Tuning a minibinder against an ANR family transcriptional regulator

The target is an ANR family transcriptional regulator from Escherichia coli, or possibly one domain of it.

Target sequence: MNQDKAIYLENKYFSPANEAVRLEREGDYIGAWKKWNDALHYAKGENIDWCIARAEYCKKTGRF

The binding site is mostly helical, with aromatic and polar side chains among charged ones. The binder is an 88-residue minibinder.

Starting binder sequence: MEEIRRLILELVDRAERAVEELPDEEARRILRDLLREVRRAVEGRASPAGYREVMRAIDRVAMEMPPKKKGEADEYLNSIHGLLAELV

Backbone model:
């Protein structure tokens, strides 16, 4: 595993964010919303607004 | 930040392969065009504003295209977005 993968794996943002994406695809918008909020704890810069927007999308789409 | 750019380009390659497996022709066309824009910006070493423009394009697709139509390409696009955020 090279250094580029280590940067990706060591950043705590990507795991919950990608889990949120998988949950959206499965139709679990409540679960996705929770995972976007988990990712938000680690988000920096532009990823902050991204998580907020994706979490709002989950609420609207999941109607909760 | 050549390491981040290289990783983004690897993710673009993987996303392009995932896109070609999607059944929806319109989704494939839209996602291909998006990934081409990502590749162009990264290979051309766009300014932070250029990266933000590409990130906004990813945002639009994420909000307008249903998750099922993006398949596994969606995770690659999310990772690409997050890595682009490191370049702005």
């Amino acid at each position: 595993m090279n250094q580029d993968k280590a940067i990706y794996l060591e950043n705590k943002y990507f795991s919950p964010a990608n889990e949120a994406v998988r949950l959206e695809r499965e139709g679990d918008y409540i679960g996705a919303w929770k995972k976007w909020n988990d990712a938000l704890h680690y988000a920096k810069g532009e990823n902050i607004d991204w998580c907020i927007a994706r979490a709002e999308y989950c609420k609207k789409t999941g109607r909760f | 930040m050549e390491e981040i750019r290289r990783l983004i380009l690897e993710l673009v390659d993987r996303a392009e392969r995932a896109v070609e497996e999607l059944p929806d022709e319109e989704a494939r066309r839209i996602l291909r065009d998006l990934l081409r824009e990502v590749r162009r910006a990264v290979e051309g070493r766009a300014s932070p504003a250029g990266y933000r423009e590409v990130m906004r394009a990813i945002d639009r697709v994420a909000m307008e295209m249903p998750p099922k139509k993006k398949g596994e390409a969606d995770e690659y696009l999310n990772s690409i977005h997050g890595l682009l955020a490191e370049l702005v």

At the start, binder helix 3 lies against target E46, W50 and R54, while helix 4 reaches target F14, N18, V21, R22 and R25. The loop between them also meets R25, and helix 1 touches target Y8. All structures and outcomes here are model predictions, untested by experiment.

1. Q: What happens with G71→D, in the binder loop between helices 3 and 4?

A: The mutation is predicted to be harmful, so the starting design remains the running best. G71 makes a backbone hydrogen bond to target R25, whereas the variant cannot be placed confidently on the target. An acid near arginine looks attractive, but the loop may need the backbone freedom of glycine.

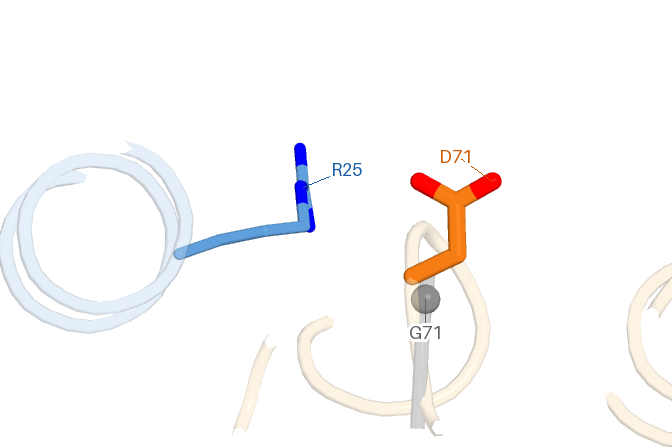
Binder G71→D is shown with target R25, with the old residue in gray, the new one in orange and the target in blue. Throughout, dashed lines are the polar contacts of just the one model drawn; a bond that most other predictions lack is treated as absent in the text.

2. Q: How does the binder fare with D59→T in helix 3?

A: This is computed to be unfavorable and is dropped. Both side chains rest against target W50. Binder I58 gains contact with that ring, while binder P67 loses target R25 and binder E75 loses target N18. These mixed shifts give no clear explanation, though threonine generally suits helices poorly.

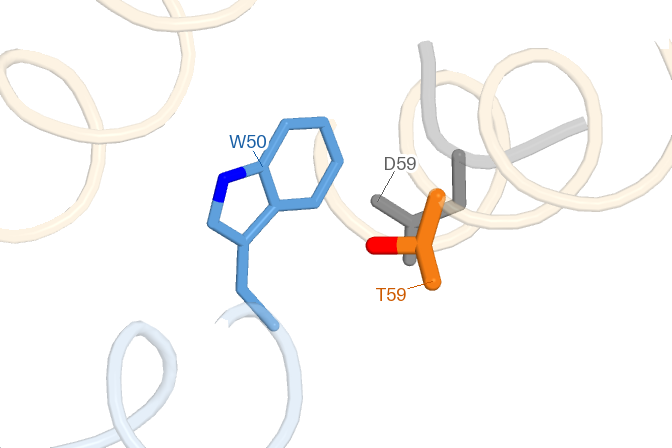
Binder D59→T is shown beside target W50.

3. Q: What does D74→V do in binder helix 4?

A: It is predicted to be very damaging and is not kept. D74 touches target V21 and sits near the like-charged target E24, so valine might seem a better match. Yet the variant has no reliable binding pose. The acid may be useful because target R25 is also nearby.

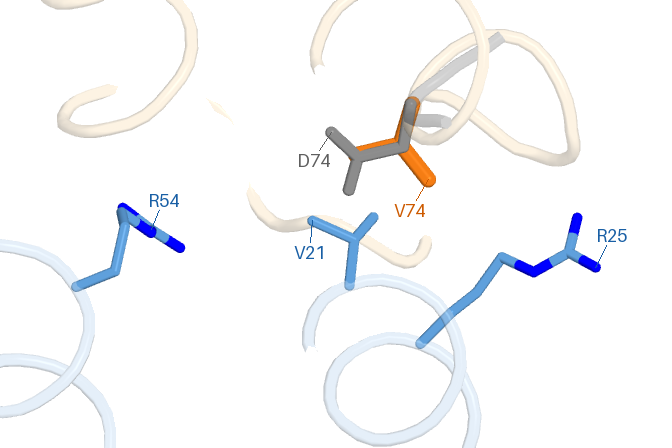
Binder D74→V appears with target V21, R25 and R54.

4. Q: What follows from pairing I58→V in binder helix 3 with S79→D in helix 4?

A: The pair is computed to be strongly unfavorable and is discarded. I58 has no lasting target contact, while S79 hydrogen-bonds to target Y8 and N18. The variant's placement is uncertain. A charge may fit poorly where the small hydroxyl sits, but neither mutation is tested alone.

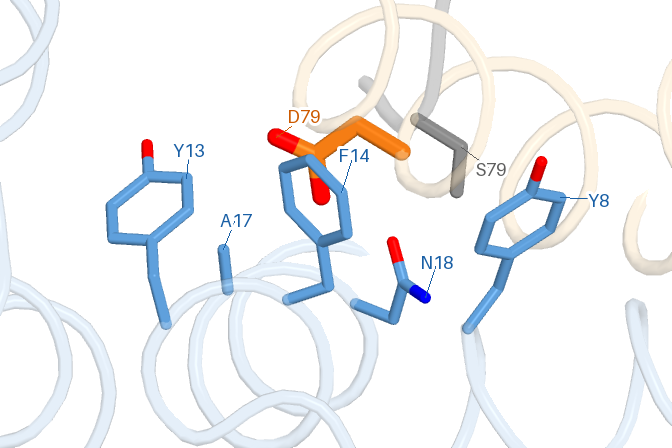
Binder S79→D is shown among target Y8, Y13, F14, A17 and N18.

5. Q: What is the effect of P66→D, in the binder loop after helix 3?

A: The mutation is predicted to be helpful and joins the running best. Neither residue keeps a steady hold on the target, so contacts do not explain the gain. A change in loop flexibility or charge is one possibility.

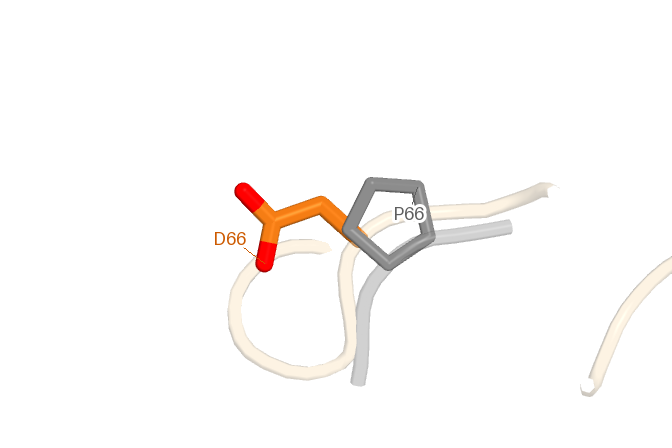
Binder P66→D is shown with no target residue close enough to draw.

6. Q: With D66 in place, how does G82→Y in binder helix 4 turn out?

A: It is predicted to be very harmful, and glycine stays. G82 only grazes target F14 and N47. Tyrosine hydrogen-bonds to target N11 and lies against N11, Y13 and F14. Added contacts need not improve a design, and the large ring may keep the helix from seating closely.

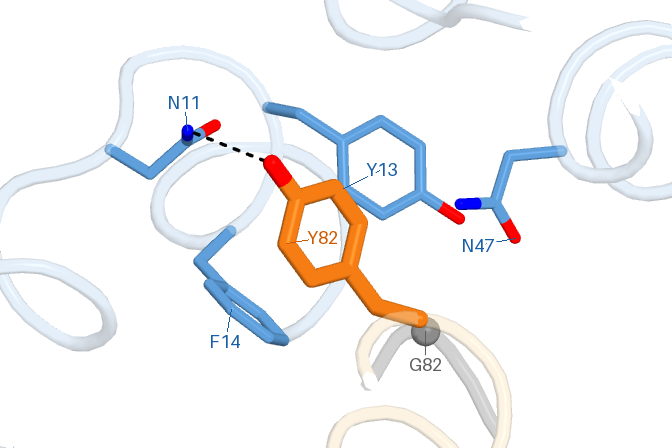
Binder G82→Y appears with target N11, Y13, F14 and N47.

7. Q: What comes of K68→Y in the binder loop?

A: The result is computed to be strongly unfavorable, so lysine is retained. K68 brushes target R25, while tyrosine finds no steady partner, although binder P67 gains contact with target Y57. Such small changes do not account for so large a setback.

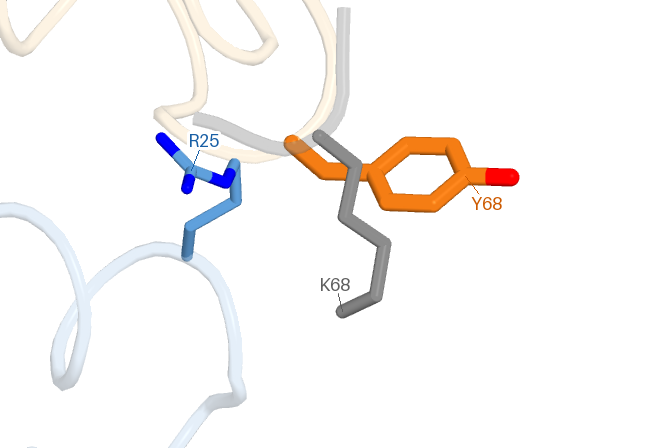
Binder K68→Y is shown near target R25.

8. Q: How does the design respond to R52→M in binder helix 3?

A: This mutation is predicted to be highly damaging and is left out. R52 forms a salt bridge with target E46, and the variant yields no trustworthy pose. Methionine is long but uncharged, which suggests that the charge pair helps position helix 3.

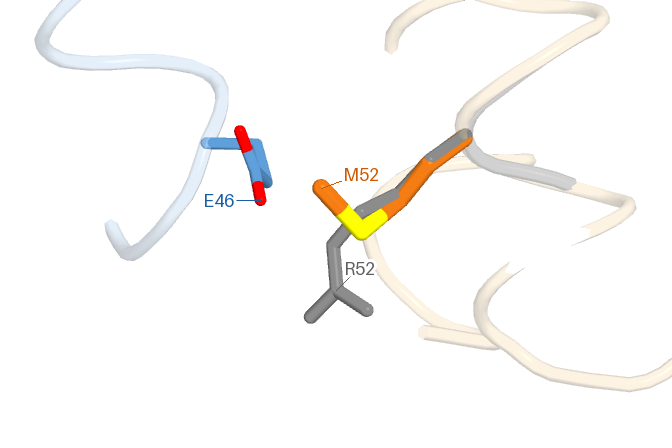
Binder R52→M is laid onto the earlier design's pose, beside target E46.

9. Q: What happens when N78→Q and G82→L enter binder helix 4 together?

A: They are predicted to be very harmful, and neither is kept. N78 hydrogen-bonds to target N18 and W50 and touches V21, while G82 lies near target F14 and N47. The variant cannot be positioned with confidence. Glutamine may overreach those bonds, or leucine may crowd the interface, but this round cannot separate the two.

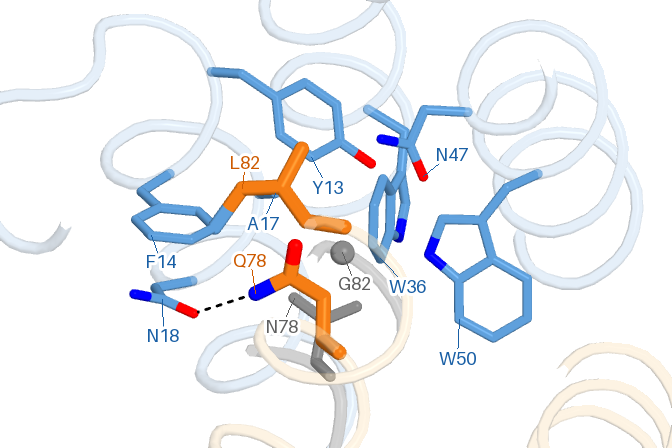
Binder N78→Q and G82→L appear with target residues including F14, N18, N47 and W50.

10. Q: What does A62→G do in binder helix 3?

A: It is computed to be unfavorable, and the running best stands. Alanine touches target W50, whereas glycine makes a backbone hydrogen bond to target R54. Binder M63 also loses target A53 and R54, and binder L7 loses target D4. The new bond probably cannot repay the lost packing and a more flexible helix.

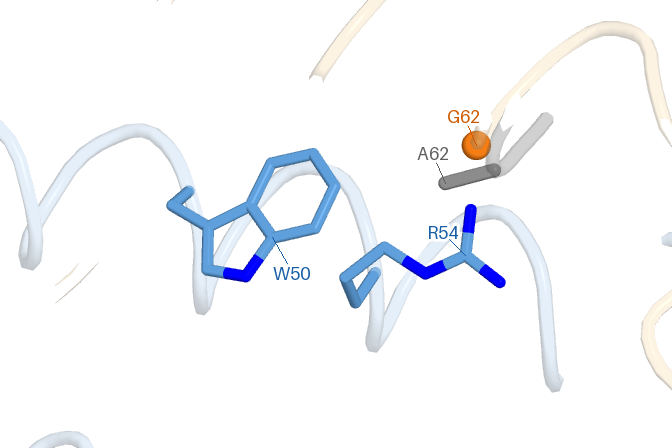
Binder A62→G is shown with target W50 and R54.

11. Q: How does the binder fare with L7→V in helix 1 and H81→R in helix 4?

A: The pair is predicted to be advantageous, and both are carried forward. L7 touches target D4 and Y8, and valine keeps Y8 in this round. Arginine, like histidine, rests on target W50. Binder N78 gains a hydrogen bond to the backbone of target A17, while binder M63 loses its target contacts. Helix 4 may sit better, but neither mutation can take the credit alone.

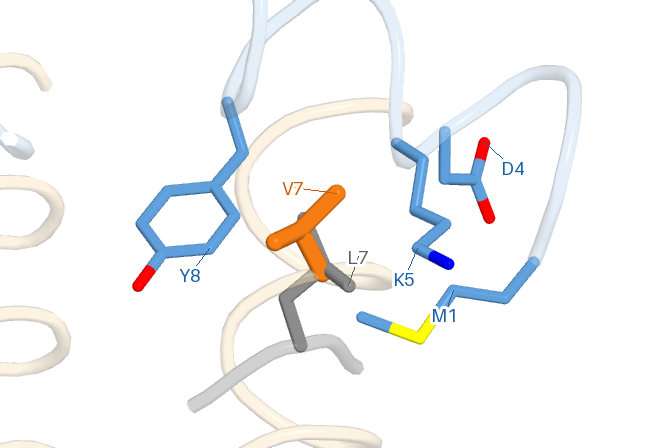
Binder L7→V appears with target M1, D4, K5 and Y8.

12. Q: What is the effect of A62→F in binder helix 3?

A: Phenylalanine is computed to be favorable and enters the running best. Where alanine reaches only target W50, the ring spans V21, W50 and R54. Binder D74 also gains a salt bridge with target R25. Together with the glycine result, this suggests that position 62 benefits from covering more nonpolar surface.

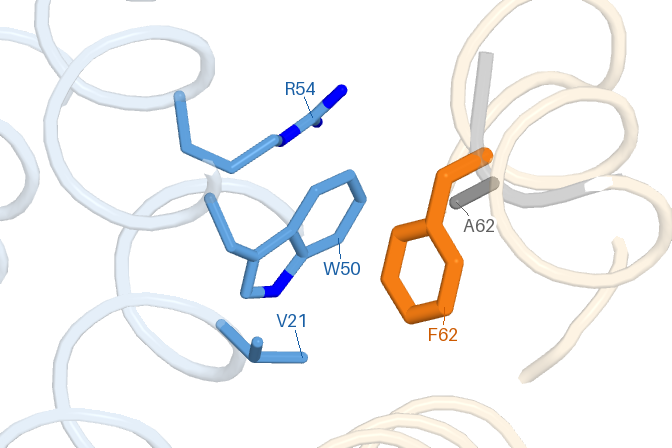
Binder A62→F is shown among target V21, W50 and R54.

13. Q: What comes of E75→A in binder helix 4?

A: It is predicted to be tolerated, with no real change, so the running best keeps glutamate. E75 touches target V21 and R22 and forms salt bridges with R22 and R25, while alanine touches only target N18. Those bridges may add little overall, perhaps because water competes for the charges.

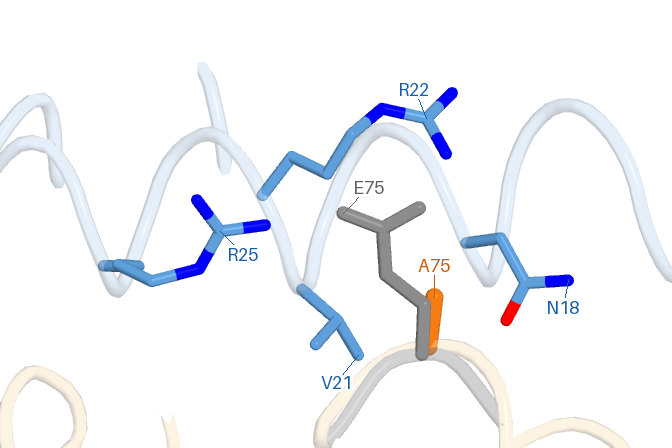
Binder E75→A appears with target N18, V21, R22 and R25.

14. Q: How does R81→D in binder helix 4 turn out?

A: The charge reversal is predicted to be very damaging and is dropped. Arginine lies against target W50, but with aspartate no dependable pose emerges. The short acid probably covers the ring poorly and may be repelled by target E46.

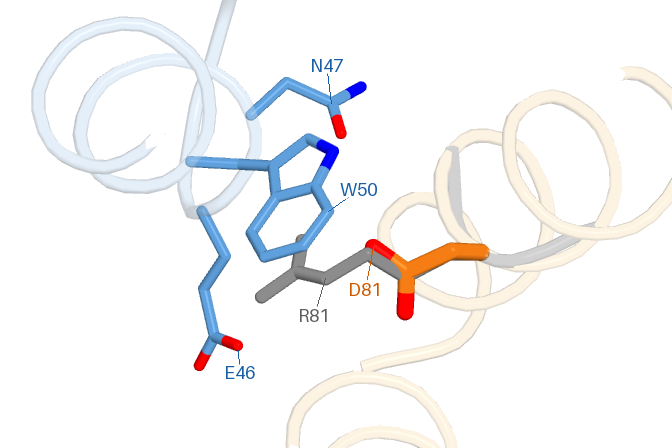
Binder R81→D is laid onto the earlier design's pose, with target E46, N47 and W50.

15. Q: What does G82→P do in binder helix 4?

A: Proline is computed to be strongly unfavorable and is not adopted. In the running best, G82 makes a backbone hydrogen bond to target N47. Proline trades this for contact with target Y13 and F14, and binder helix 1 loses packing against target D4 and Y8. Added bulk and a distorted helix could both contribute.

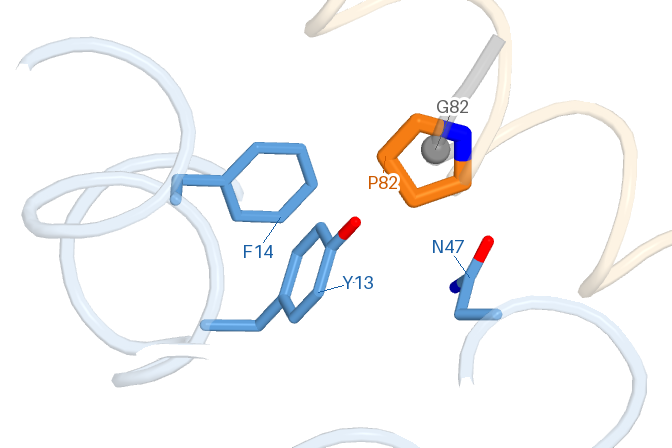
Binder G82→P is shown with target Y13, F14 and N47.

16. Q: What follows from combining E3→V in binder helix 1 with G82→M in helix 4?

A: The combination is predicted to be harmful and is set aside. Binder position 3 shifts from target D4 and I7 to N2 and K5. Methionine keeps the backbone bond to target N47 and adds packing against F14, A17, N47 and W50. However, binder R6 loses its salt bridge with target D4, and binder V7 loses target D4 and Y8. Either mutation could be displacing helix 1.

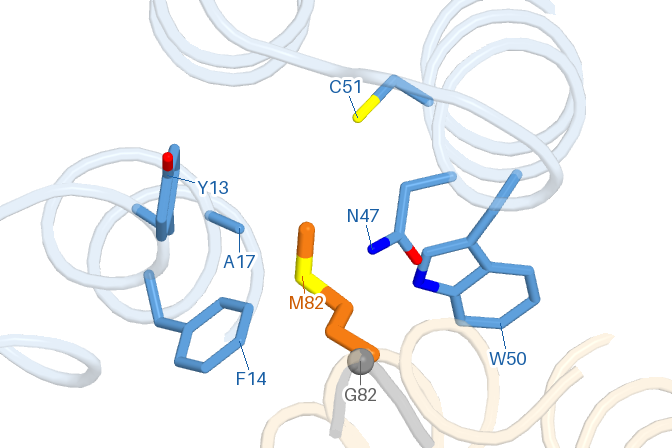
Binder G82→M appears with target residues including F14, A17, N47 and W50.

17. Q: How does the design respond to R81→L in binder helix 4?

A: Leucine is predicted to be very harmful, so arginine stays. Packing against target W50 gives way to a glancing touch on target N18, and binder K68 loses its hydrogen bond to the backbone of target R25. Histidine and arginine both have flat polar groups, which may suit W50 better than leucine or aspartate does.

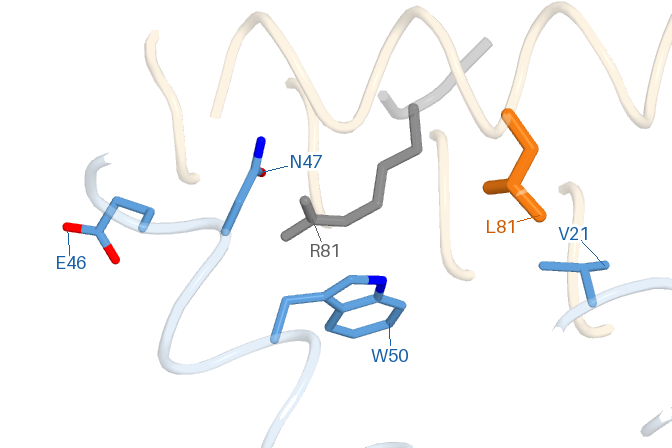
Binder R81→L is shown with target V21, E46, N47 and W50.

The overall best design comes from round 12 and carries L7→V, A62→F, P66→D and H81→R. It is computed to be far more favorable than the start, and its interface is predicted with confidence.

Final binder sequence: MEEIRRVILELVDRAERAVEELPDEEARRILRDLLREVRRAVEGRASPAGYREVMRAIDRVFMEMDPKKKGEADEYLNSIRGLLAELV

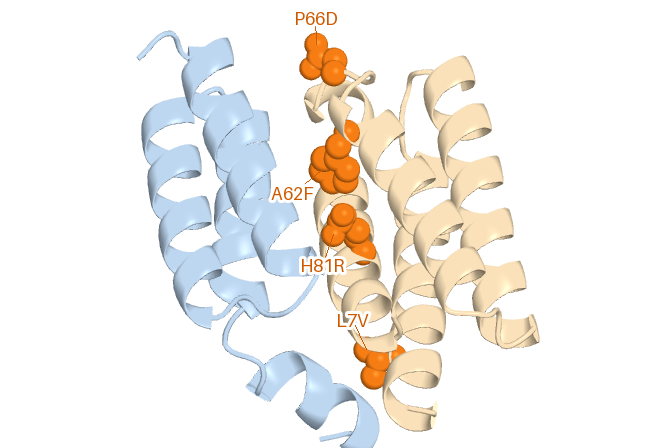
The final complex is shown with the target in pale blue, the binder in pale orange and the side chains that differ from the start as orange spheres.

The predictions favor a binder that surrounds target W50, with an aromatic ring at binder position 62 and arginine at 81. They also favor keeping the short polar binder residues N78 and S79, which between them hydrogen-bond to target Y8, A17, N18 and W50, although each is changed only alongside another mutation. Binder R52 pairs with target E46 and binder D74 with target R25, and both appear to matter more than the salt bridges of binder E75. Nonpolar binder V7, L11 and L83 cover target Y8, and aspartate is preferred to proline at loop position 66.

On the binder, the predictions argue against nonpolar replacements at 52 and 74, threonine at 59, glycine at 62, tyrosine at 68, and aspartate or leucine at 81. They favor leaving glycine at 71 and 82, where the binder's backbone itself meets the target.